# Substitutions in a nanobody against a MIP18 family-like protein

The target is a MIP18 family-like domain-containing protein from Chloroflexota, and the sequence may cover just one domain of it.

Target sequence: MKTQLKERKMDEQKVIQALSQVEHPEIGSTLVDLGMVKDIQVEGDHVSLKLVLPMLGIPPAIRDYMINSLQQAVADQGVKVQVALAEMTPQERQRFFMMEQQNWKG

Starting nanobody (VHH): QVQLVESGGGVVQPGRSLRLSCAASGSVSSIIFLGWYRQAPGKQRELVASIFIKVGRTNYADSVKGRFTISRDNSKNTMYLQMNSLKPEDTAVYYCYALLRRGFSPSSYDYDEYWGQGTQVTVSS

Structure prediction before any mutation:
């Protein structure tokens, strides 16, 4: 029981760390730091998370790229990622724009 | 305004290779993303491979990983798809795709999409 719980926490930390290092395809920052990934929940061999977008109408090509990047980050751990889409609040969007200005140079 | 012209399609036997080319002309400096999509008869169009131009990040469909390679020649404004170890299930019309940003930054999500006319790839024994 104690060993099994410790192993579960270690697996969760590895999954969360891998997802937290996924970078935006153009902005020099991670999706987590940009506020684009939140509510990561690890349950066995599944992970659920929200991909939080600053605006609706993102091109499917860019959305799908980010989703696949998240899935590839944990694929070697045998974990499936399930992504729910969400839109940023005005406060989240303002922080995102500030991070973008600092980390994207054109 | 961007025009995309694919070439390099054809009929080949399983296990052989083909290289597709996509020549881009027009406002090519605005292209931020290039991709290859394919559509087999009776199936939905699917991503095969893509690349974000500035950072060089690529993405591949699971069905083609290790067999297909996307690349670019900036001096010719041309994207390539090297297709090795071709299988009958790779038979499809292959389309070049470009995404152009009209806005200043990625967060604007103000984009134009352009498609080529397609090139047929047929893999048959």
């Amino acid at each position: 029981m104690k060993t099994q719980l410790k192993e579960r926490k270690m697996d969760e930390q590895k999954v969360i760390q891998a997802l937290s290092q996924v970078e935006h395809p153009e902005i020099g920052s991670t999706l987590v730091d940009l506020g684009m990934v939140k509510d990561i929940q690890v349950e066995g061999d599944h992970v659920s998370l929200k991909l939080v977008l600053p605006m609706l109408g993102i091109p499917p090509a860019i959305r799908d790229y980010m989703i696949n990047s998240l899935q590839q980050a944990v694929a070697d751990q045998g974990v499936k990622v399930q992504v729910a889409l969400a839109e940023m609040t005005p406060q989240e969007r303002q922080r995102f724009f500030m991070m973008e200005q600092q980390n994207w140079k054109g | 305004q961007v025009q995309l012209v694919e070439s390099g399609g054809g009929v080949v036997q399983p296990g052989r290779s083909l290289r597709l080319s996509c020549a881009a002309s027009g406002s090519v400096s605005s292209i931020i993303f290039l991709g290859w999509y394919r559509q087999a008869p009776g199936k939905q169009r699917e991503l095969v491979a893509s690349i974000f131009i500035k950072v060089g990040r690529t993405n591949y469909a699971d069905s083609v990983k290790g067999r297909f390679t996307i690349s670019r020649d900036n001096s010719k404004n041309t994207m390539y798809l090297q297709m090795n170890s071709l299988k009958p299930e790779d038979t499809a019309v292959y389309y070049c795709y470009a995404l152009l940003r009209r806005g200043f930054s990625p967060s604007s999500y103000d984009y134009d999409e352009y498609w080529g006319q397609g090139t047929q790839v047929t893999v048959s024994s």

Numbering is sequential along each chain. The site on the target combines loops (Glu23 to Glu26, Pro54 to Pro59, Trp104 to Gly106) with helical surface (Pro60 to Ala75, Phe96, Glu100). All structures and outcomes here are computed, and none comes from an experiment. Each step makes one substitution in the working design, the best so far, and is compared with it.

## R101K

What follows when lysine replaces the binder's Arg101 in CDR3? Predicted affinity is essentially unchanged. Arginine forms a salt bridge with the target's Glu26; in a shifted pose, lysine pairs with Glu100 and rests against Trp104. One charge pair seems to stand in for another, and Arg101 stays.

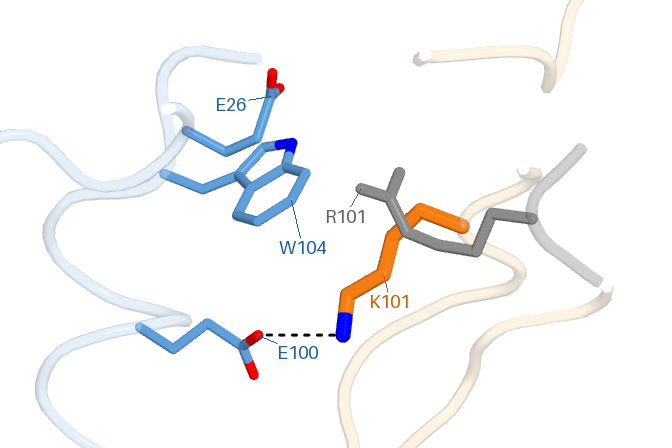
R101K with the target's Glu26, Glu100 and Trp104, showing the old side chain in gray, the new in orange and target residues in blue. The close-ups each come from a single predicted structure, whose polar contacts are dashed; only those that persist from model to model count as bonds in the text.

## S107N

How does asparagine fare in place of the binder's Ser107 in CDR3? Predicted binding is about the same. Serine touches the target's Phe96 and Phe97 and hydrogen-bonds to Glu100, whereas asparagine has no lasting partner. The binder's Arg101 switches from Glu26 to Glu100, perhaps compensating. The substitution is not kept.

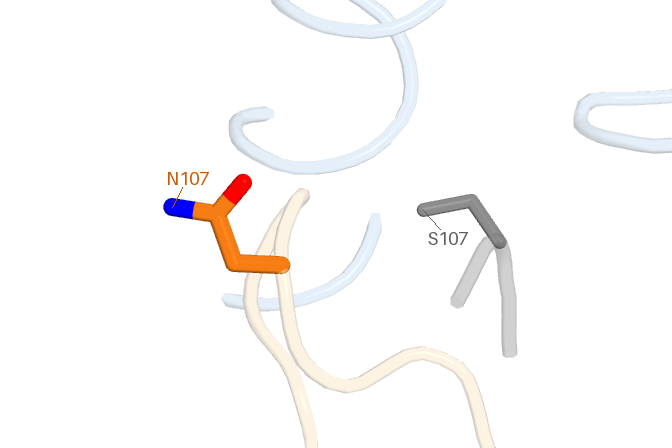
S107N, with the old binder overlaid on the new pose and no target residue near enough to draw.

## S107R

What does arginine do at the same position? Predicted affinity increases, and S107R joins the working design. Serine's contacts give way to a glancing touch on the target's Met55. Elsewhere, the binder's Tyr109 gains a hydrogen bond to the target's Glu100, and its Val55 meets the target's Lys105. The benefit may come from these adjustments or from positive charge near Glu100.

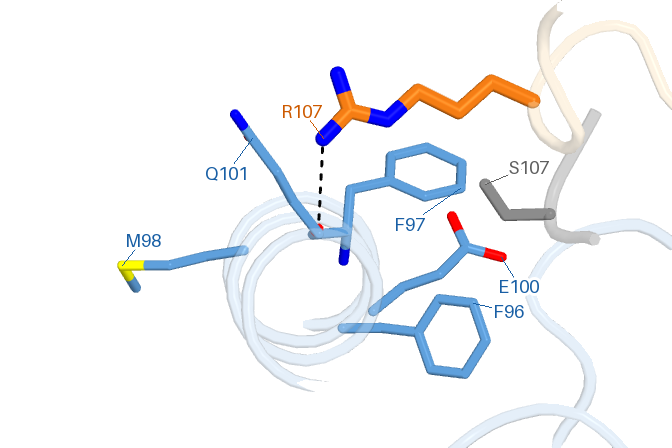
S107R with the target's Phe96, Phe97, Met98, Glu100 and Gln101.

## R107D

What if the binder's Arg107 becomes aspartate? The variant is a poorer predicted binder and is set aside. Aspartate loses the faint contact with the target's Met55, and the binder's Tyr109 loses its hydrogen bond to Glu100. A negative charge plausibly suits this glutamate-bearing region less well.

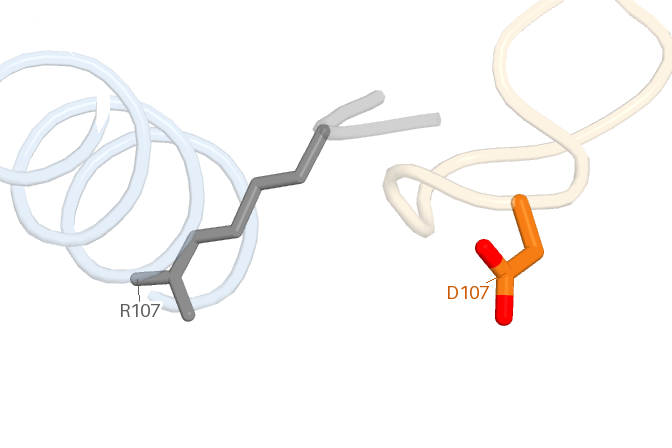
R107D, with the old binder overlaid on the new pose and no target residue within drawing range.

## P106V

How does valine compare with the binder's Pro106 in CDR3? It is predicted to impair binding, so proline remains. Proline grazes the target's Glu100, and valine grazes Phe97 and Gln101, while the binder's Lys54 loses some contact with the target's Gly106. Proline's rigid ring may matter mainly for shaping the loop.

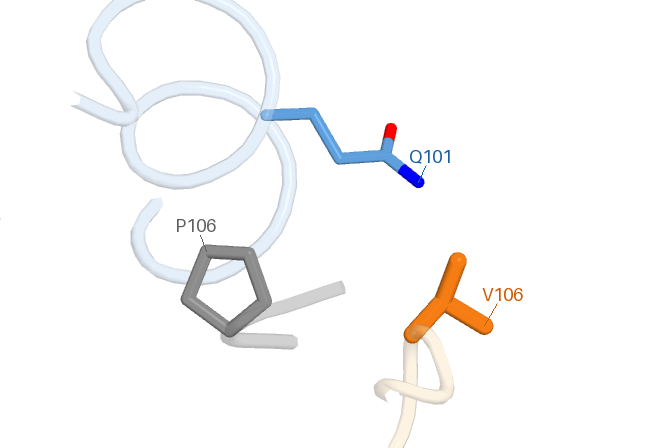
P106V near the target's Gln101, with the old binder overlaid on the new pose.

## R101H

What happens with histidine in place of the binder's Arg101? Predicted affinity decreases sharply, and arginine is retained. The salt bridge to the target's Glu26 and the contact with Trp104 vanish without replacement. Shorter and mostly neutral, histidine probably lacks the reach and charge that arginine and lysine share.

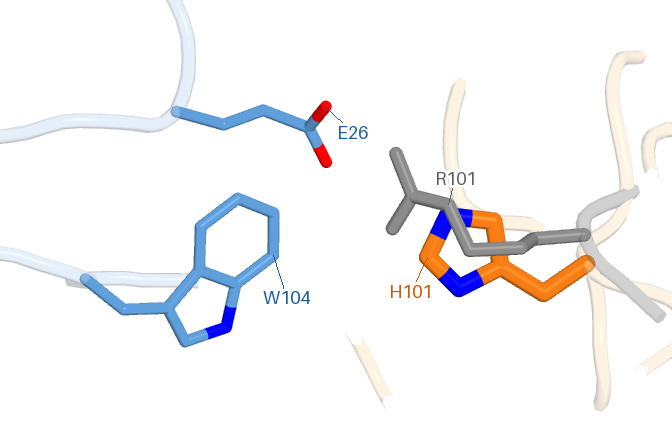
R101H with the target's Glu26 and Trp104.

## Y111R

What comes of exchanging the binder's Tyr111 in CDR3 for arginine? The nanobody is predicted to bind more tightly, and Y111R is carried forward. Tyrosine lies against the target's Pro59 and Ile62; arginine instead takes over the salt bridge to Glu26 from the binder's Arg101. The binder's framework residue Tyr37 also gains contact with the target's Ala61 and a hydrogen bond to Asp64. Together these appear to outweigh the lost hydrophobic contact.

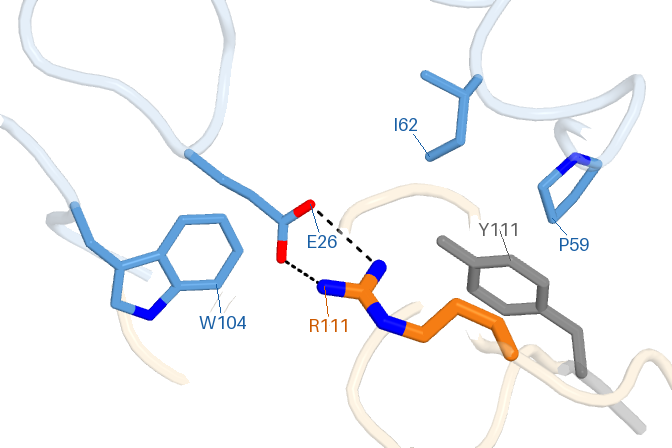
Y111R with the target's Glu26, Pro59, Ile62 and Trp104.

## R101Y

What is the effect of tyrosine at the binder's position 101? It is predicted to impair binding severely and is dropped. Neither residue has a stable target partner in this setting, but the binder's Tyr37 loses its hold on the target's Ala61 and Asp64. Arg101 may support the pose indirectly, through its charge or the shape of CDR3.

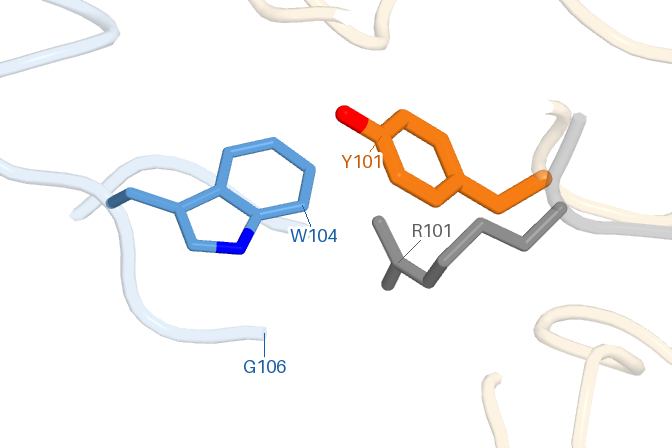
R101Y with the target's Trp104 and Gly106.

## F33M

How does methionine do in place of the binder's Phe33 in CDR1? Predicted affinity decreases, so phenylalanine stays. Both sit against the target's Ala61, and the contacts do not explain the difference. A rigid ring may cover that small side chain better than a flexible chain does.

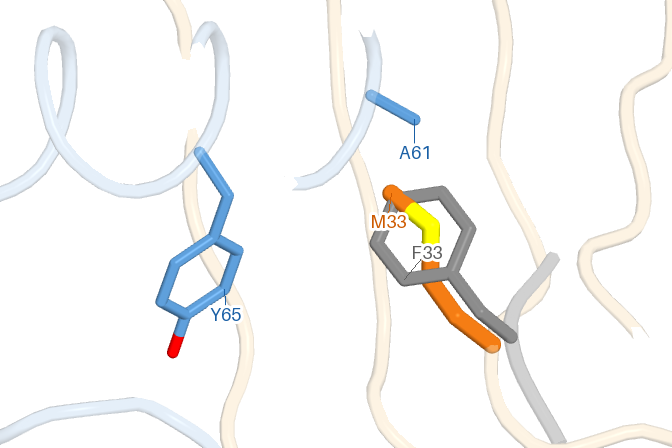
F33M with the target's Ala61 and Tyr65.

## R107T

What follows when threonine replaces the binder's Arg107? The design is predicted to bind more weakly and is not adopted. Arginine now only brushes the target's Glu100, while threonine settles against both Phe97 and Glu100. However, the binder's Tyr37 and Arg57 lose close contact with the target's Asp64 and Pro25, respectively. Positive charge may be worth more here than a snug fit.

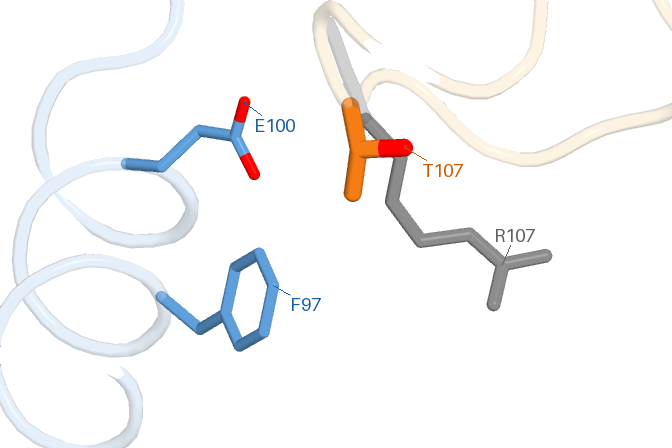
R107T with the target's Phe97 and Glu100.

## F52R

What does arginine do in place of the binder's Phe52 in CDR2? Predicted affinity decreases greatly, and phenylalanine is kept. The ring nestles among the target's Pro25, Glu26, Ile62 and Tyr65; with arginine, the complex cannot be modelled reliably. This largely nonpolar patch is probably a costly place to bury a charge.

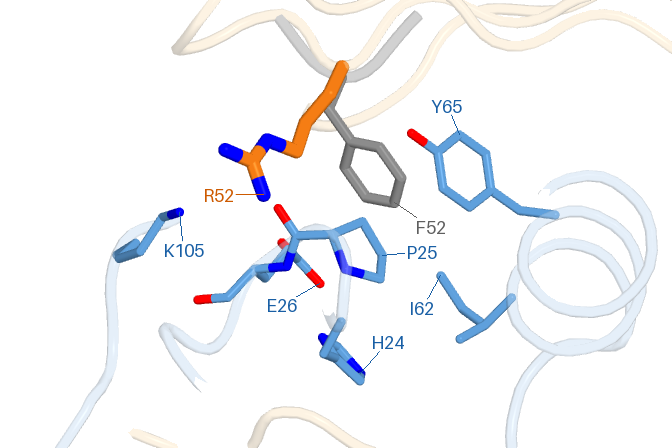
F52R overlaid on the earlier pose, with the target's His24, Pro25, Glu26, Ile62, Tyr65 and Lys105.

## R57W

How does tryptophan fare in place of the binder's Arg57 in CDR2? It gives a far poorer predicted binder and is discarded. Arginine hydrogen-bonds to the backbone of the target's His24 and lies along Pro25 and Tyr65, despite the nearby positive charge of Lys105. With tryptophan the binding arrangement is uncertain, perhaps because a bulky ring cannot mimic that slender polar reach.

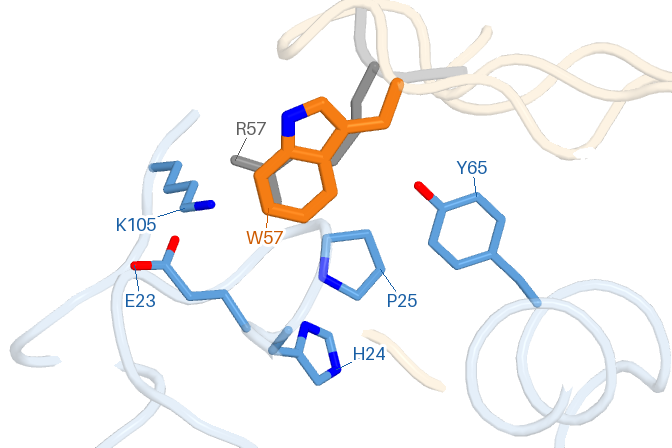
R57W with the target's Glu23, His24, Pro25, Tyr65 and Lys105.

## V55I

What if the binder's Val55 in CDR2 grows to isoleucine? Predicted affinity decreases, and valine remains. Both only skim the target's Pro25, Lys105 and Gly106, so the contacts offer no clear reason.

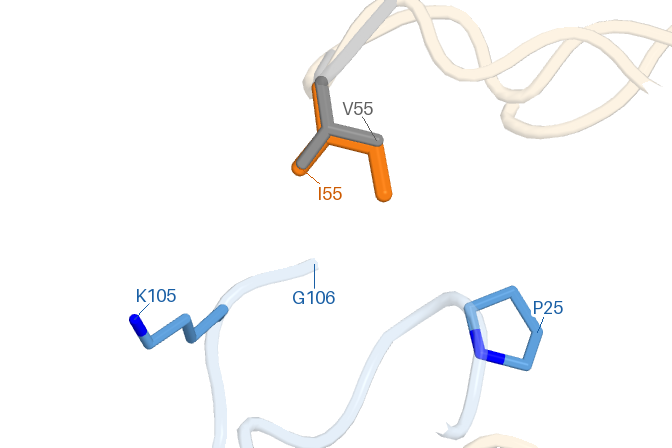
V55I with the target's Pro25, Lys105 and Gly106.

## I32T

What happens when threonine replaces the binder's Ile32 in CDR1? This is predicted to improve binding, and I32T enters the working design. Isoleucine grazes the target's Glu26, while threonine has no persistent contact. The binder's Val55 regains the target's Lys105, though its Phe52 and Pro106 lose Ile62 and Trp104. The contacts leave the gain unexplained, but a smaller polar group may sit more comfortably near the charged Glu26.

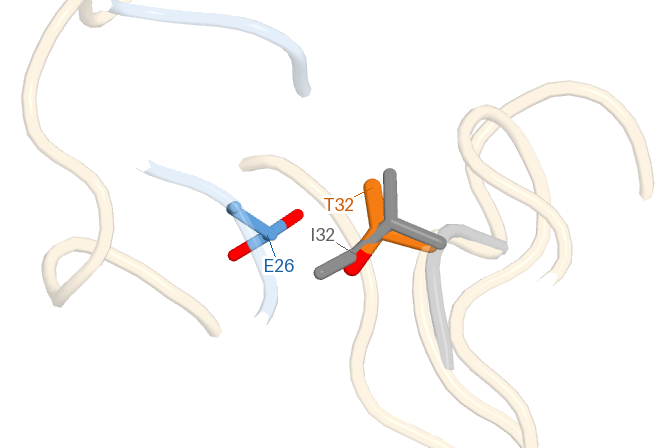
I32T with the target's Glu26.

## R57H

How does histidine compare with the binder's Arg57? The variant is predicted to bind more weakly, so arginine stays. In this design arginine forms a salt bridge with the target's Glu23 and touches Pro25. Histidine offers a hydrogen bond to the Pro25 backbone, apparently too little to replace the charge pair.

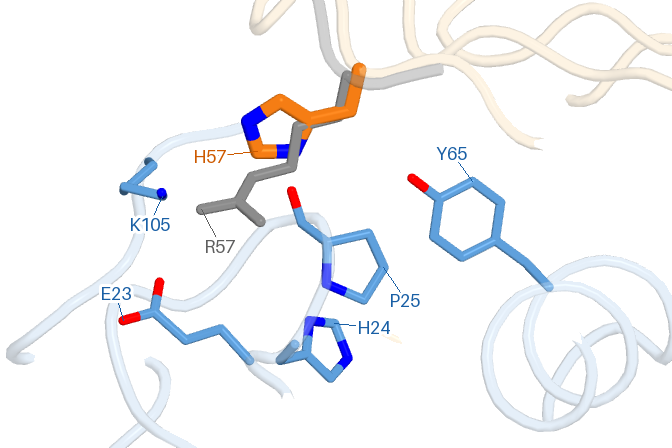
R57H with the target's Glu23, His24, Pro25, Tyr65 and Lys105.

## F52V

What is the effect of valine in place of the binder's Phe52? Predicted affinity decreases, and the substitution is left out. Valine still meets the target's Pro25 and Tyr65 but misses Glu26, and the binder's Lys54 loses its hydrogen bond to the target's Gly106. Though the binder's Phe33 picks up the target's Ile62 and Tyr65, the patch seems to need a larger nonpolar group at position 52.

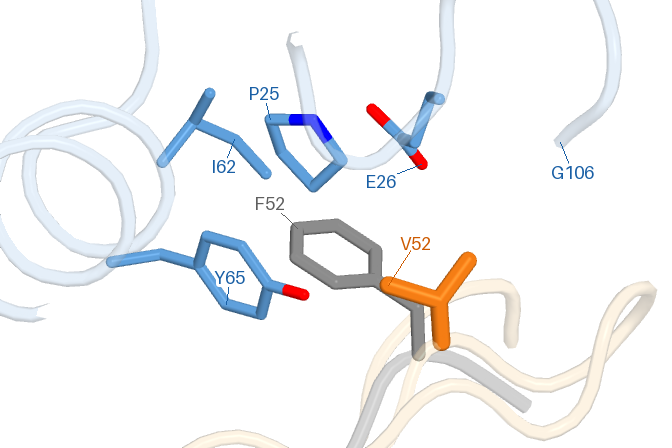
F52V with the target's Pro25, Glu26, Ile62, Tyr65 and Gly106.

## T58V

What follows when the binder's Thr58 in CDR2 becomes valine? Predicted affinity holds about level, and threonine stays. These similarly shaped residues both make only marginal contact with the target's Tyr65, suggesting that the hydroxyl adds little.

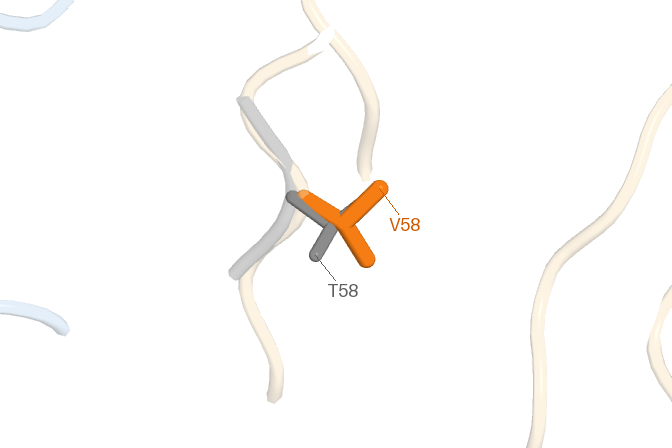
T58V, with no target residue close enough to draw.

## Y97V

How does valine do in place of the binder's Tyr97 in CDR3? Predicted binding hardly changes, and tyrosine is retained. Valine gives up the contact with the target's Ala61, which may be dispensable because the binder's Phe33 and Tyr37 also cover that residue.

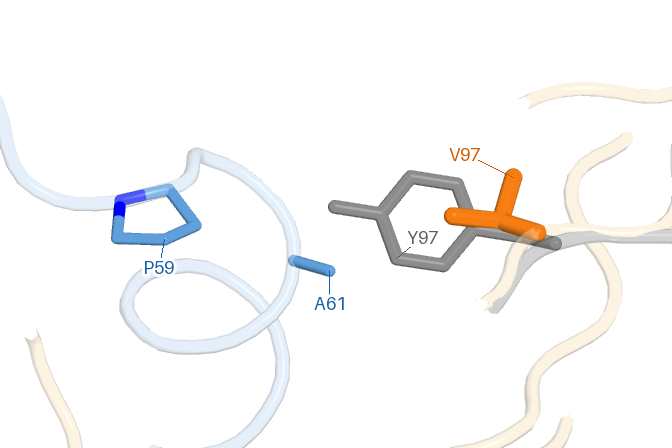
Y97V with the target's Pro59 and Ala61.

## S50Q

What does glutamine do in place of the binder's Ser50 in CDR2? It is predicted to impair binding greatly and is not kept. Serine just brushes the target's Tyr65; glutamine presses against it and hydrogen-bonds to the Ala61 backbone. Meanwhile, the binder's Tyr37 loses its hydrogen bond to the target's Asp64, and its Leu47 parts from Asp64 and Tyr65. The longer side chain probably wedges the framework away from the helix.

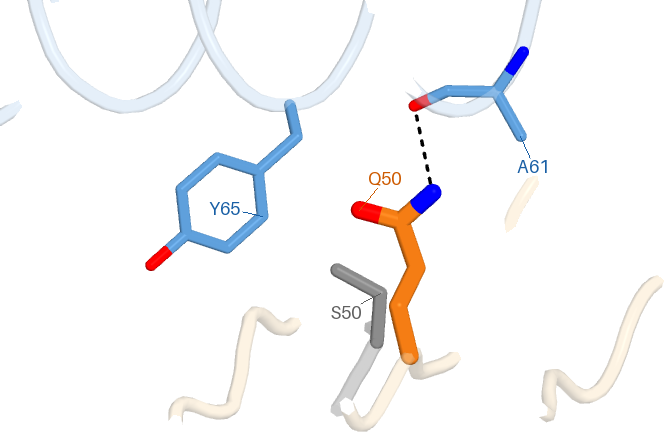
S50Q with the target's Ala61 and Tyr65.

## What this target wants from a binder

The best design carries I32T, S107R and Y111R. It is a far better predicted binder than the starting nanobody, and its interface is modelled with confidence.

Final sequence: QVQLVESGGGVVQPGRSLRLSCAASGSVSSITFLGWYRQAPGKQRELVASIFIKVGRTNYADSVKGRFTISRDNSKNTMYLQMNSLKPEDTAVYYCYALLRRGFSPRSYDRDEYWGQGTQVTVSS

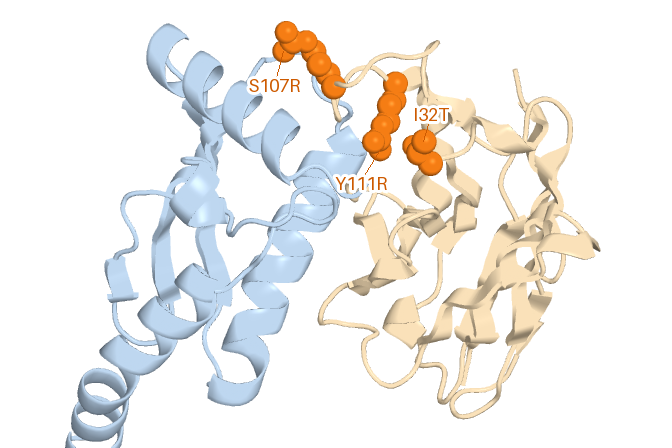
The whole final complex, with the target in pale blue, the binder in pale orange and side chains that differ from the start as orange spheres.

The predictions favor a nonpolar center flanked by positive charges. The binder's aromatic Phe52 covers the target's Pro25, Glu26 and Tyr65, and Phe33 covers Ala61. Its Arg57 and Arg111 pair with the target's Glu23 and Glu26. Arginine is also favored at binder positions 101 and 107, even without firm contacts, and proline at 106, valine at 55 and threonine at 32 each outdo the alternative tried.

Other modelled contacts were not tested by substitution: the binder's Leu99 and Tyr109 lie on the target's hydrophobic stretch from Pro54 to Ile62, its Ser108 hydrogen-bonds to Glu100, and its framework Tyr37 and Leu47 meet the helix around Asp64. A small residue at binder position 50 appears to leave room for that framework contact, while positions 58 and 97 tolerate valine.

The predictions disfavor charge or a small side chain at binder position 52, rings at 57 and 101, an acid at 107 and extra length at 50. A new contact is of little use if it displaces others nearby.